Substitutions in a minibinder directed at 4a-hydroxytetrahydrobiopterin dehydratase

The target was 4a-hydroxytetrahydrobiopterin dehydratase from unclassified Nitrosomonadales, possibly a single domain of it.

Target sequence: MKLNDKDINSALLDLDGWVIDGSRIKKIIPMYNWKGVMMLANAIGHIAERAWHHPDILLSFSSITVFLSTHDVGGISQKDIALAKKIDDLINWDPSKDDGSLEGNPLGSEHRYIAK

Starting binder sequence: SYYYQYLYIMLLLNAALLVPDAPPPEDFEVEIDIDGGHLSDEEKEKQMKKAEEAFEAMVEKYILN

Predicted structure:
Amino acid sequence: MKLNDKDINSALLDLDGWVIDGSRIKKIIPMYNWKGVMMLANAIGHIAERAWHHPDILLSFSSITVFLSTHDVGGISQKDIALAKKIDDLINWDPSKDDGSLEGNPLGSEHRYIAK
Amino acid sequence: SYYYQYLYIMLLLNAALLVPDAPPPEDFEVEIDIDGGHLSDEEKEKQMKKAEEAFEAMVEKYILN
């Protein structure tokens, strides 16, 4: 079911950095390096396949832009909002803040990927 | 509708990760229509060619030496 503008704007308040882009929502994710771009693109592809709802992505040298829309309704649906939230959960997960079992990427390391 | 473009581009670009310290050109950009709803077949072919050219540039130096 296609969402109206009021419902879309309300849903975006609960998301991190997603904006309306025509009939789609988009998020630009700056990355420190190309390895990070590819690793995140693979993870997004996995999430999309499990959800059976797929974004378009724009891969650049040091960023990923994710676009979400629902083709069969000609706009944005709750599927787009739900998948955007899962992508945010992936990006915003800090392994070092769980129970201390995971250290996360070394500080000041080329292995840090998301430039946020 | 078929995500051949996605799998093809990802195959090439992931394989290019085998080349150490050889990122793509700074102006590199490729659009992937994972589920095939937004790009025409002609545009998908253009994006696949961009990925092929980037792949060749990243690996050529390594293979020829």
């Amino acid at each position: 079911m296609k969402l109206n503008d009021k419902d879309i704007n309300s849903a975006l308040l609960d998301l991190d950095g997603w904006v309306i882009d025509g009939s789609r929502i988009k998020k630009i994710i700056p990355m420190y390096n190309w390895k990070g771009v590819m690793m995140l693109a693979n993870a997004i592809g996995h999430i999309a396949e499990r959800a059976w709802h797929h974004p378009d992505i724009l891969l650049s040298f040091s960023s990923i832009t994710v676009f979400l829309s629902t083709h069969d309704v000609g706009g944005i649906s709750q599927k787009d909002i739900a998948l955007a939230k899962k992508i945010d959960d992936l990006i915003n997960w800090d392994p070092s803040k769980d129970d201390g079992s995971l250290e996360g990427n070394p500080l000041g390391s080329e292995h840090r990927y998301i430039a946020k | 509708s078929y995500y051949y473009q996605y799998l093809y581009i990802m195959l090439l670009l992931n394989a290019a990760l085998l080349v150490p310290d050889a990122p793509p050109p700074e102006d590199f950009e490729v659009e992937i229509d994972i589920d095939g709803g937004h790009l025409s077949d002609e545009e998908k072919e253009k994006q696949m060619k961009k990925a092929e050219e980037a792949f060749e540039a990243m690996v050529e130096k390594y293979i020829l030496n």

Every structure and binding effect described here was predicted by computation, not measured.

The first variant combined Y6G and M10S, a probable impairment and a large one. In the binder's first helix, M10 had rested against target M38, A41 and N42, while Y6 only grazed target G45. The variant could not be placed reliably on the target. Serine probably left a hydrophobic patch uncovered, and glycine may have loosened the helix, but their effects were not separated.

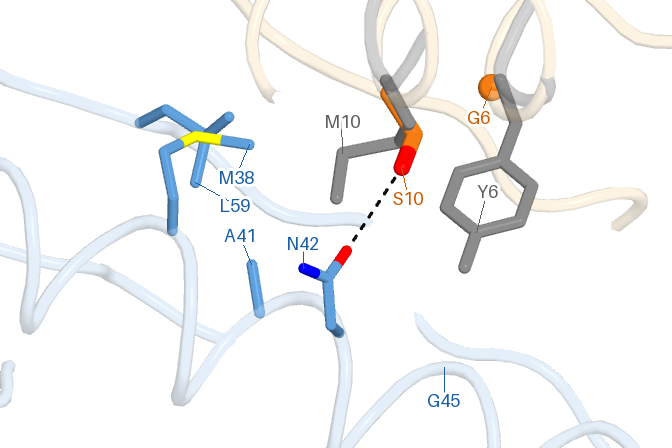
Binder M10S and Y6G with target M38, A41, N42, G45 and L59; old side chains are gray, new ones orange and target residues blue. In every panel, a dashed line is a polar contact in that particular model; only those that persist from model to model count as bonds in the text.

With F28Y and E29L, predicted binding weakened sharply. Binder F28, just before the first strand, had lain against target W34 and formed a backbone hydrogen bond with target F61; E29, in the strand, had touched target L58. No dependable bound arrangement emerged. A hydroxyl may be unwelcome beside W34, although E29L could also have contributed.

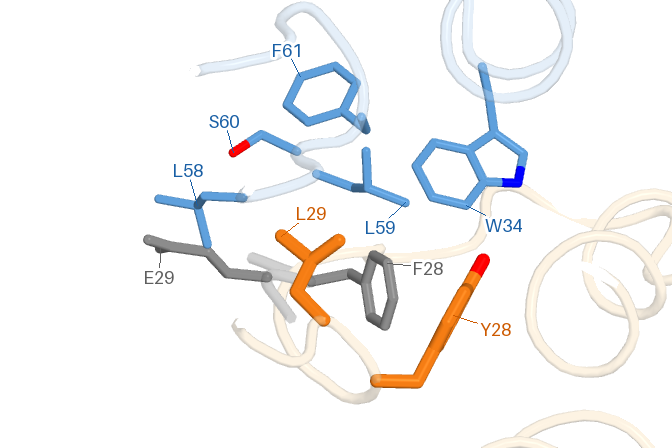
Binder E29L and F28Y with target W34, L58, L59, S60 and F61.

For Y6H with F28V, the predicted direction of binding was steeply downward, and the binder's position was again uncertain. Y6 had offered little direct contact to lose, whereas valine would cover much less of target W34 than phenylalanine did. That made F28V the likelier cause, without proving it.

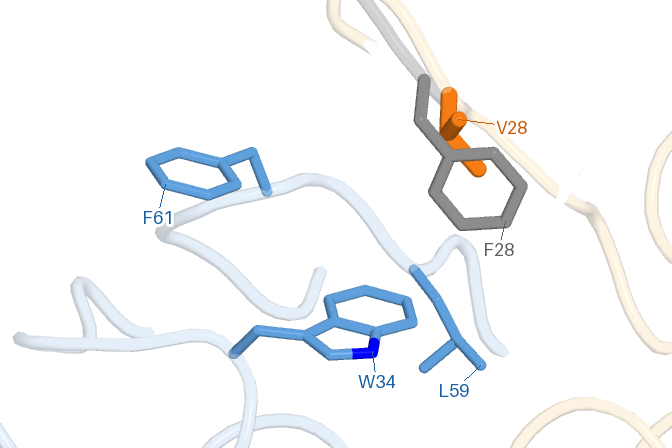
Binder F28V with target W34, L59 and F61.

The G37K form of the binder was predicted to grip the target more tightly, and it became the working design. Like glycine, lysine at this loop position only brushed target H71. New contacts appeared elsewhere: binder Y3, already hydrogen bonded to target E49, also bonded to target H54, and binder E29 reached target S60. The benefit may therefore have come indirectly, from a small adjustment in how the binder sat.

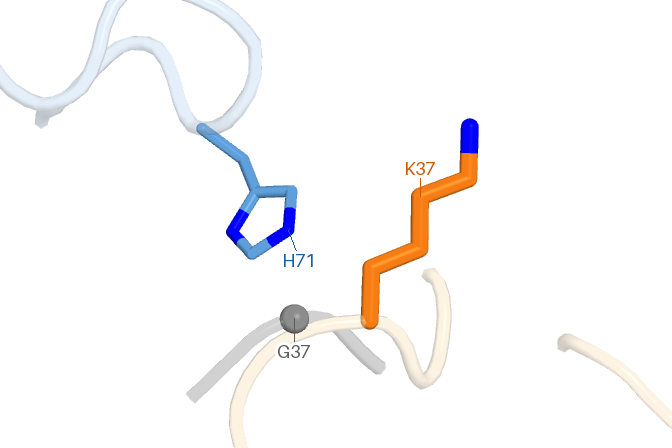
Binder G37K with target H71.

F28S was a probable severe impairment. The contacts of binder F28 with target W34 and F61 gave way to a complex that could not be modelled with confidence. This substitution was made alone, so it tied the loss to position 28. Together with the tyrosine and valine variants, it suggested a need for a large, wholly nonpolar side chain.

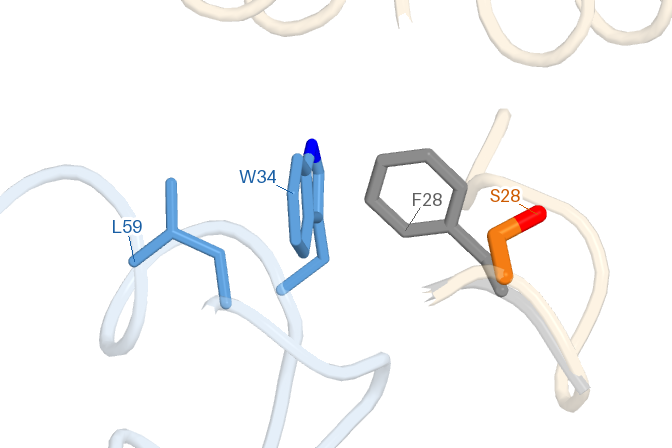
Binder F28S with target W34 and L59.

With I34M, predicted binding held about steady, and the working design kept isoleucine. In the loop after the binder's first strand, I34 had contacted target H54, P55 and I57; methionine retained P55 and I57 but lost H54. The site appeared to accept either hydrophobic shape.

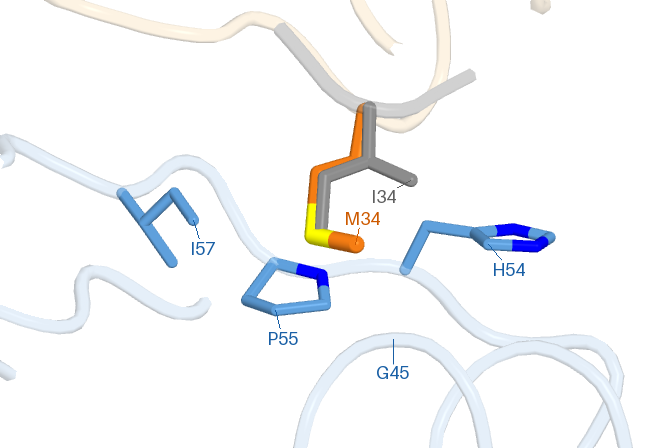
Binder I34M with target G45, H54, P55 and I57.

P23E together with H38K moved predicted binding upward, and both entered the working design. Glutamate at binder loop position 23 lay against target F61, as proline had. In the later loop, H38 had touched and hydrogen bonded to target D56, and lysine kept the contact while forming a salt bridge. Pairing with this acidic residue was a plausible source of the gain, though neither substitution was tested alone.

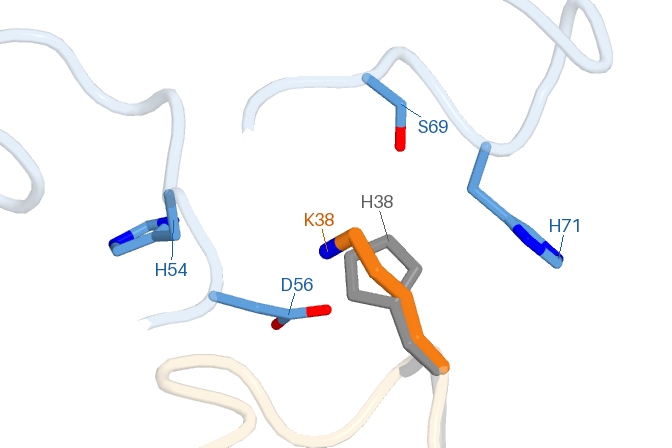
Binder H38K with target H54, D56, S69 and H71.

The form carrying E23Y and D35N was predicted to hold the target far less tightly. Both binder loop positions kept their partners, Y23 against target F61 and N35 against target H54. Binder D21, however, now lay near target E110, a potentially repulsive pairing. The local contacts did not account for so large a decline.

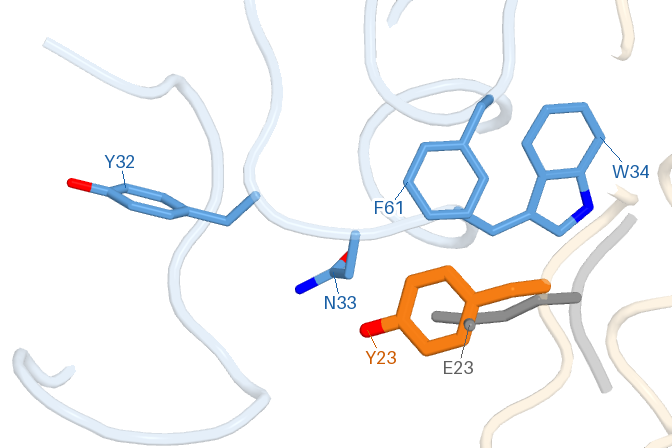
Binder E23Y with target Y32, N33, W34 and F61.

K38R made probably no real difference and was not adopted. Arginine preserved lysine's contact and salt bridge with target D56, but also brought its positive charge near target R24, and binder D33 stopped resting against D56. Either basic side chain appeared able to serve, with no net advantage from the longer one.

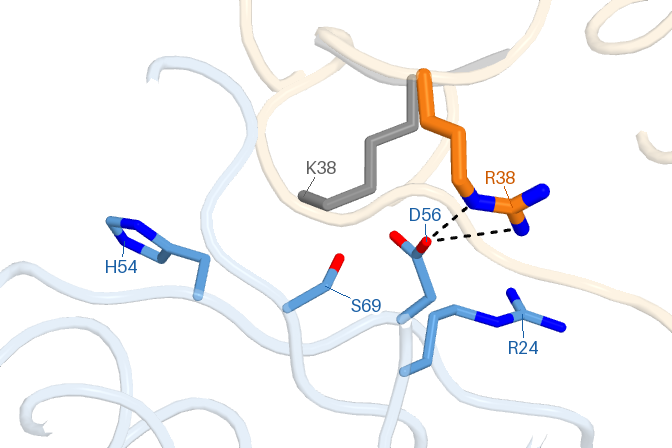
Binder K38R with target R24, H54, D56 and S69.

With L17T, binding was predicted to weaken. Binder L17, in the first helix, had spanned target K35 and M38, whereas threonine reached only M38. The shorter, more polar residue presumably buried less of the target helix, and its branching near the backbone is also less suited to a helix.

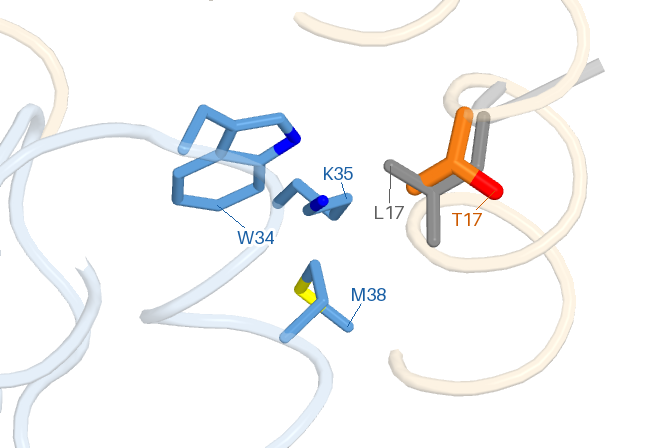
Binder L17T with target W34, K35 and M38.

For L13A with E31D, the computed direction was strongly downward, with no trustworthy placement of the binder. Helix residue L13 had nestled against target W34 and M38, and alanine would leave much of that space empty. In the binder strand, E31 had sat near the like charge of target D56, a mismatch that aspartate would not remove. Lost hydrophobic contact was a reasonable but unisolated explanation.

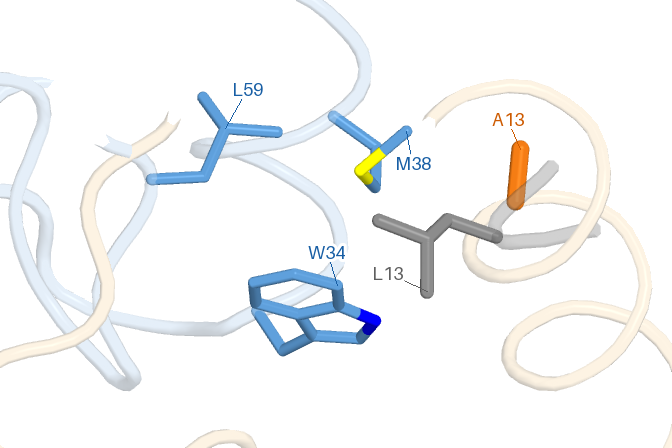
Binder L13A, laid onto the earlier design's pose, with target W34, M38 and L59.

The E26R and K37P form was expected to grip the target less tightly. Binder loop residue 26 still lay against target F61, and P37 made fuller contact with target H71 than lysine had, but binder I34 lost target I57. Proline may have reshaped the loop holding I34, although the charge reversal at position 26 could also have mattered.

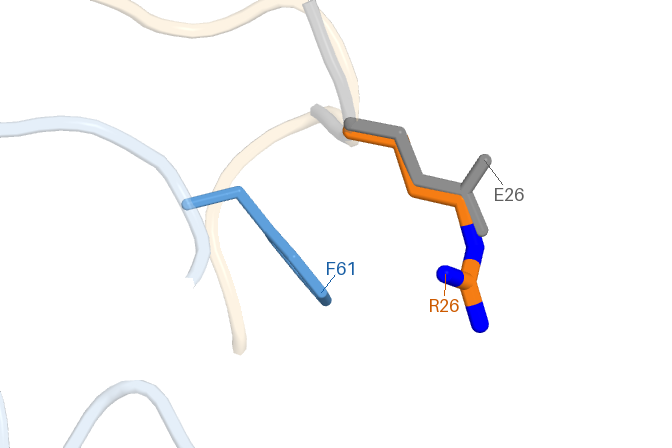
Binder E26R with target F61.

V30P with E31Y was a probable major impairment. In the binder strand, P30 retained valine's side-chain contact and a backbone hydrogen bond with target L59. Y31 replaced a repulsive charge with hydrogen bonds to target R24 and D56, and lay across target D56, L58 and F67. Nearby, however, binder F28 lost both target W34 and its backbone bond to F61, and binder D33 lost its packing on D56. Proline, which lacks an amide hydrogen, may have distorted the strand enough to outweigh any benefit from tyrosine.

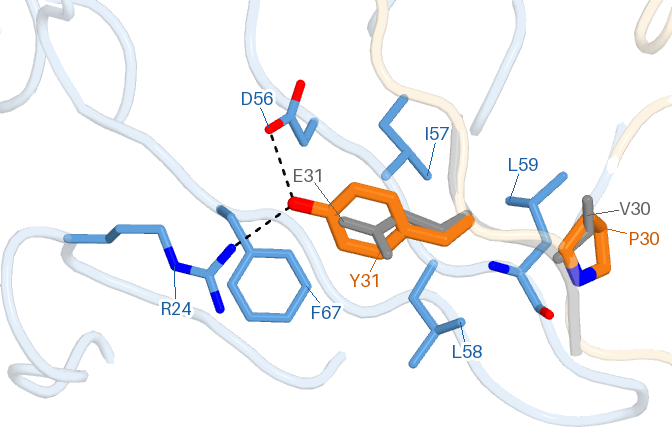
Binder E31Y and V30P with target R24, D56, I57, L58, L59 and F67.

With Y3F and E26K, modelled binding fell markedly. Binder Y3, early in the helix, had touched and hydrogen bonded to target E49 and H54; phenylalanine kept no stable target contact. K26 still met target F61, while binder D21 approached target E110 and binder D33 eased away from target D56. The tyrosine hydroxyl appeared to anchor this end of the helix, though E26K may have shared in the loss.

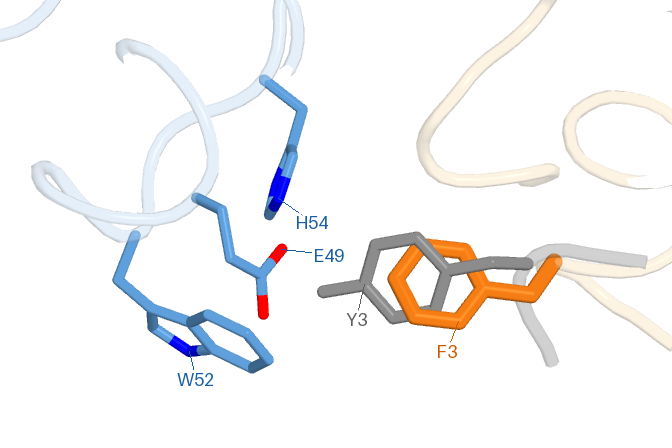
Binder Y3F with target E49, W52 and H54.

E23K with E29Q shifted predicted binding in neither direction, and the working design stood. Binder K23 stayed against target F61, and Q29 kept glutamate's contacts with target L58 and S60 while adding a hydrogen bond to S60. Binder D33 again lost its packing on target D56. Unless opposing effects cancelled, neither position required a negative charge.

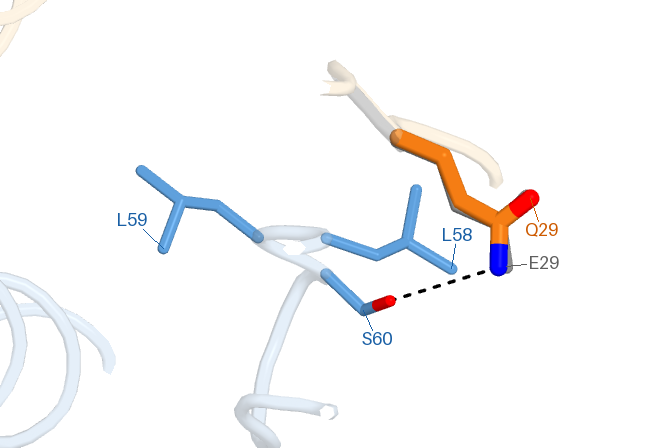
Binder E29Q with target L58, L59 and S60.

The E26N form was predicted to bind less tightly. Binder E26 had lain against target F61, which the shorter asparagine hardly reached. Reach may not have been the only factor: arginine and lysine had kept this contact in variants that also declined, albeit with second substitutions, so the negative charge may have helped too.

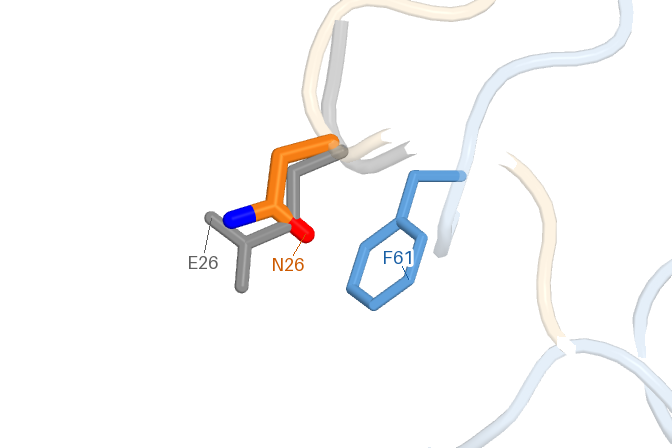
Binder E26N with target F61.

E31F with K38S was a probable improvement, and both joined the working design. Phenylalanine removed the binder strand's negative charge at position 31, beside target D56, and spread over target D56, L58 and F67. Binder S38 exchanged the salt bridge for hydrogen bonds to target D56 and H71. Binder D33 lost its packing on D56, and binder D35 came near that residue's like charge. The gain could not be assigned to either substitution, but it showed that an aromatic residue could fit at position 31, strengthening the suspicion of V30P in the earlier variant.

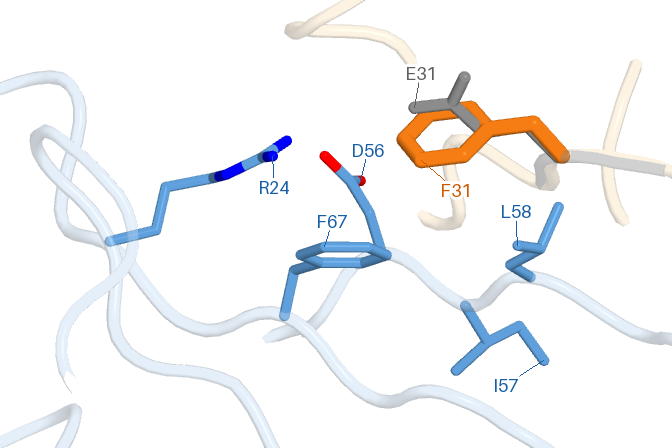
Binder E31F with target R24, D56, I57, L58 and F67.

This variant was the best design overall, carrying P23E, E31F, G37K and H38S relative to the start. It was predicted to bind far better than the starting design, with a confidently modelled interface.

Final binder sequence: SYYYQYLYIMLLLNAALLVPDAEPPEDFEVFIDIDGKSLSDEEKEKQMKKAEEAFEAMVEKYILN

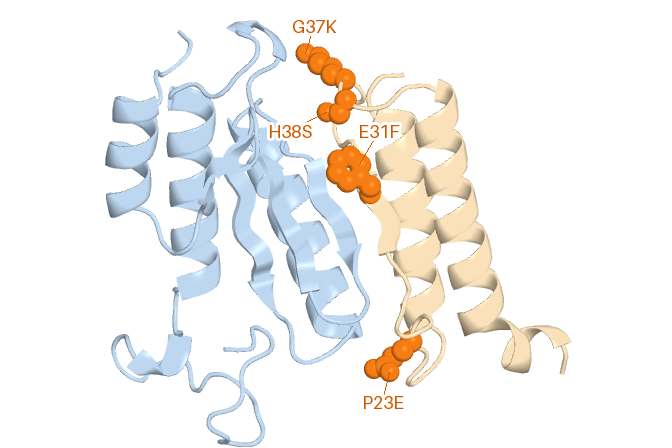
The whole final complex, with the target pale blue, the binder pale orange and side chains that differ from the start as orange spheres.

The predictions favored a binder that laid a helix against the target's helical face and a strand alongside target residues I57 to L59. On the binder helix, they favored sizeable hydrophobic residues at M10, L13 and L17, around target M38 and W34, and tyrosine at position 3 for hydrogen bonds to target E49 and H54. Of these, only L17 was tested alone. Binder N14 bonded to target N42 but was never varied.

Binder F28, against target W34, was the best-supported anchor, and glutamate was preferred at position 26, beside target F61. In the strand, V30 and I32 supplied backbone pairing and nonpolar contact with target L59 and I57, while position 34 accepted isoleucine or methionine. Near target D56, the favored combination was phenylalanine at binder position 31, covering target L58 and F67, and a hydrogen-bond donor at 38, with no salt bridge required. Lysine was preferred to glycine at binder position 37.

The predictions argued against small or polar replacements for the hydrophobic anchors, removal of the Y3 hydroxyl and shortening of E26. More tentatively, they disfavored proline at binder positions 30 and 37, an acidic residue at 31, and the pairing of E23Y with D35N.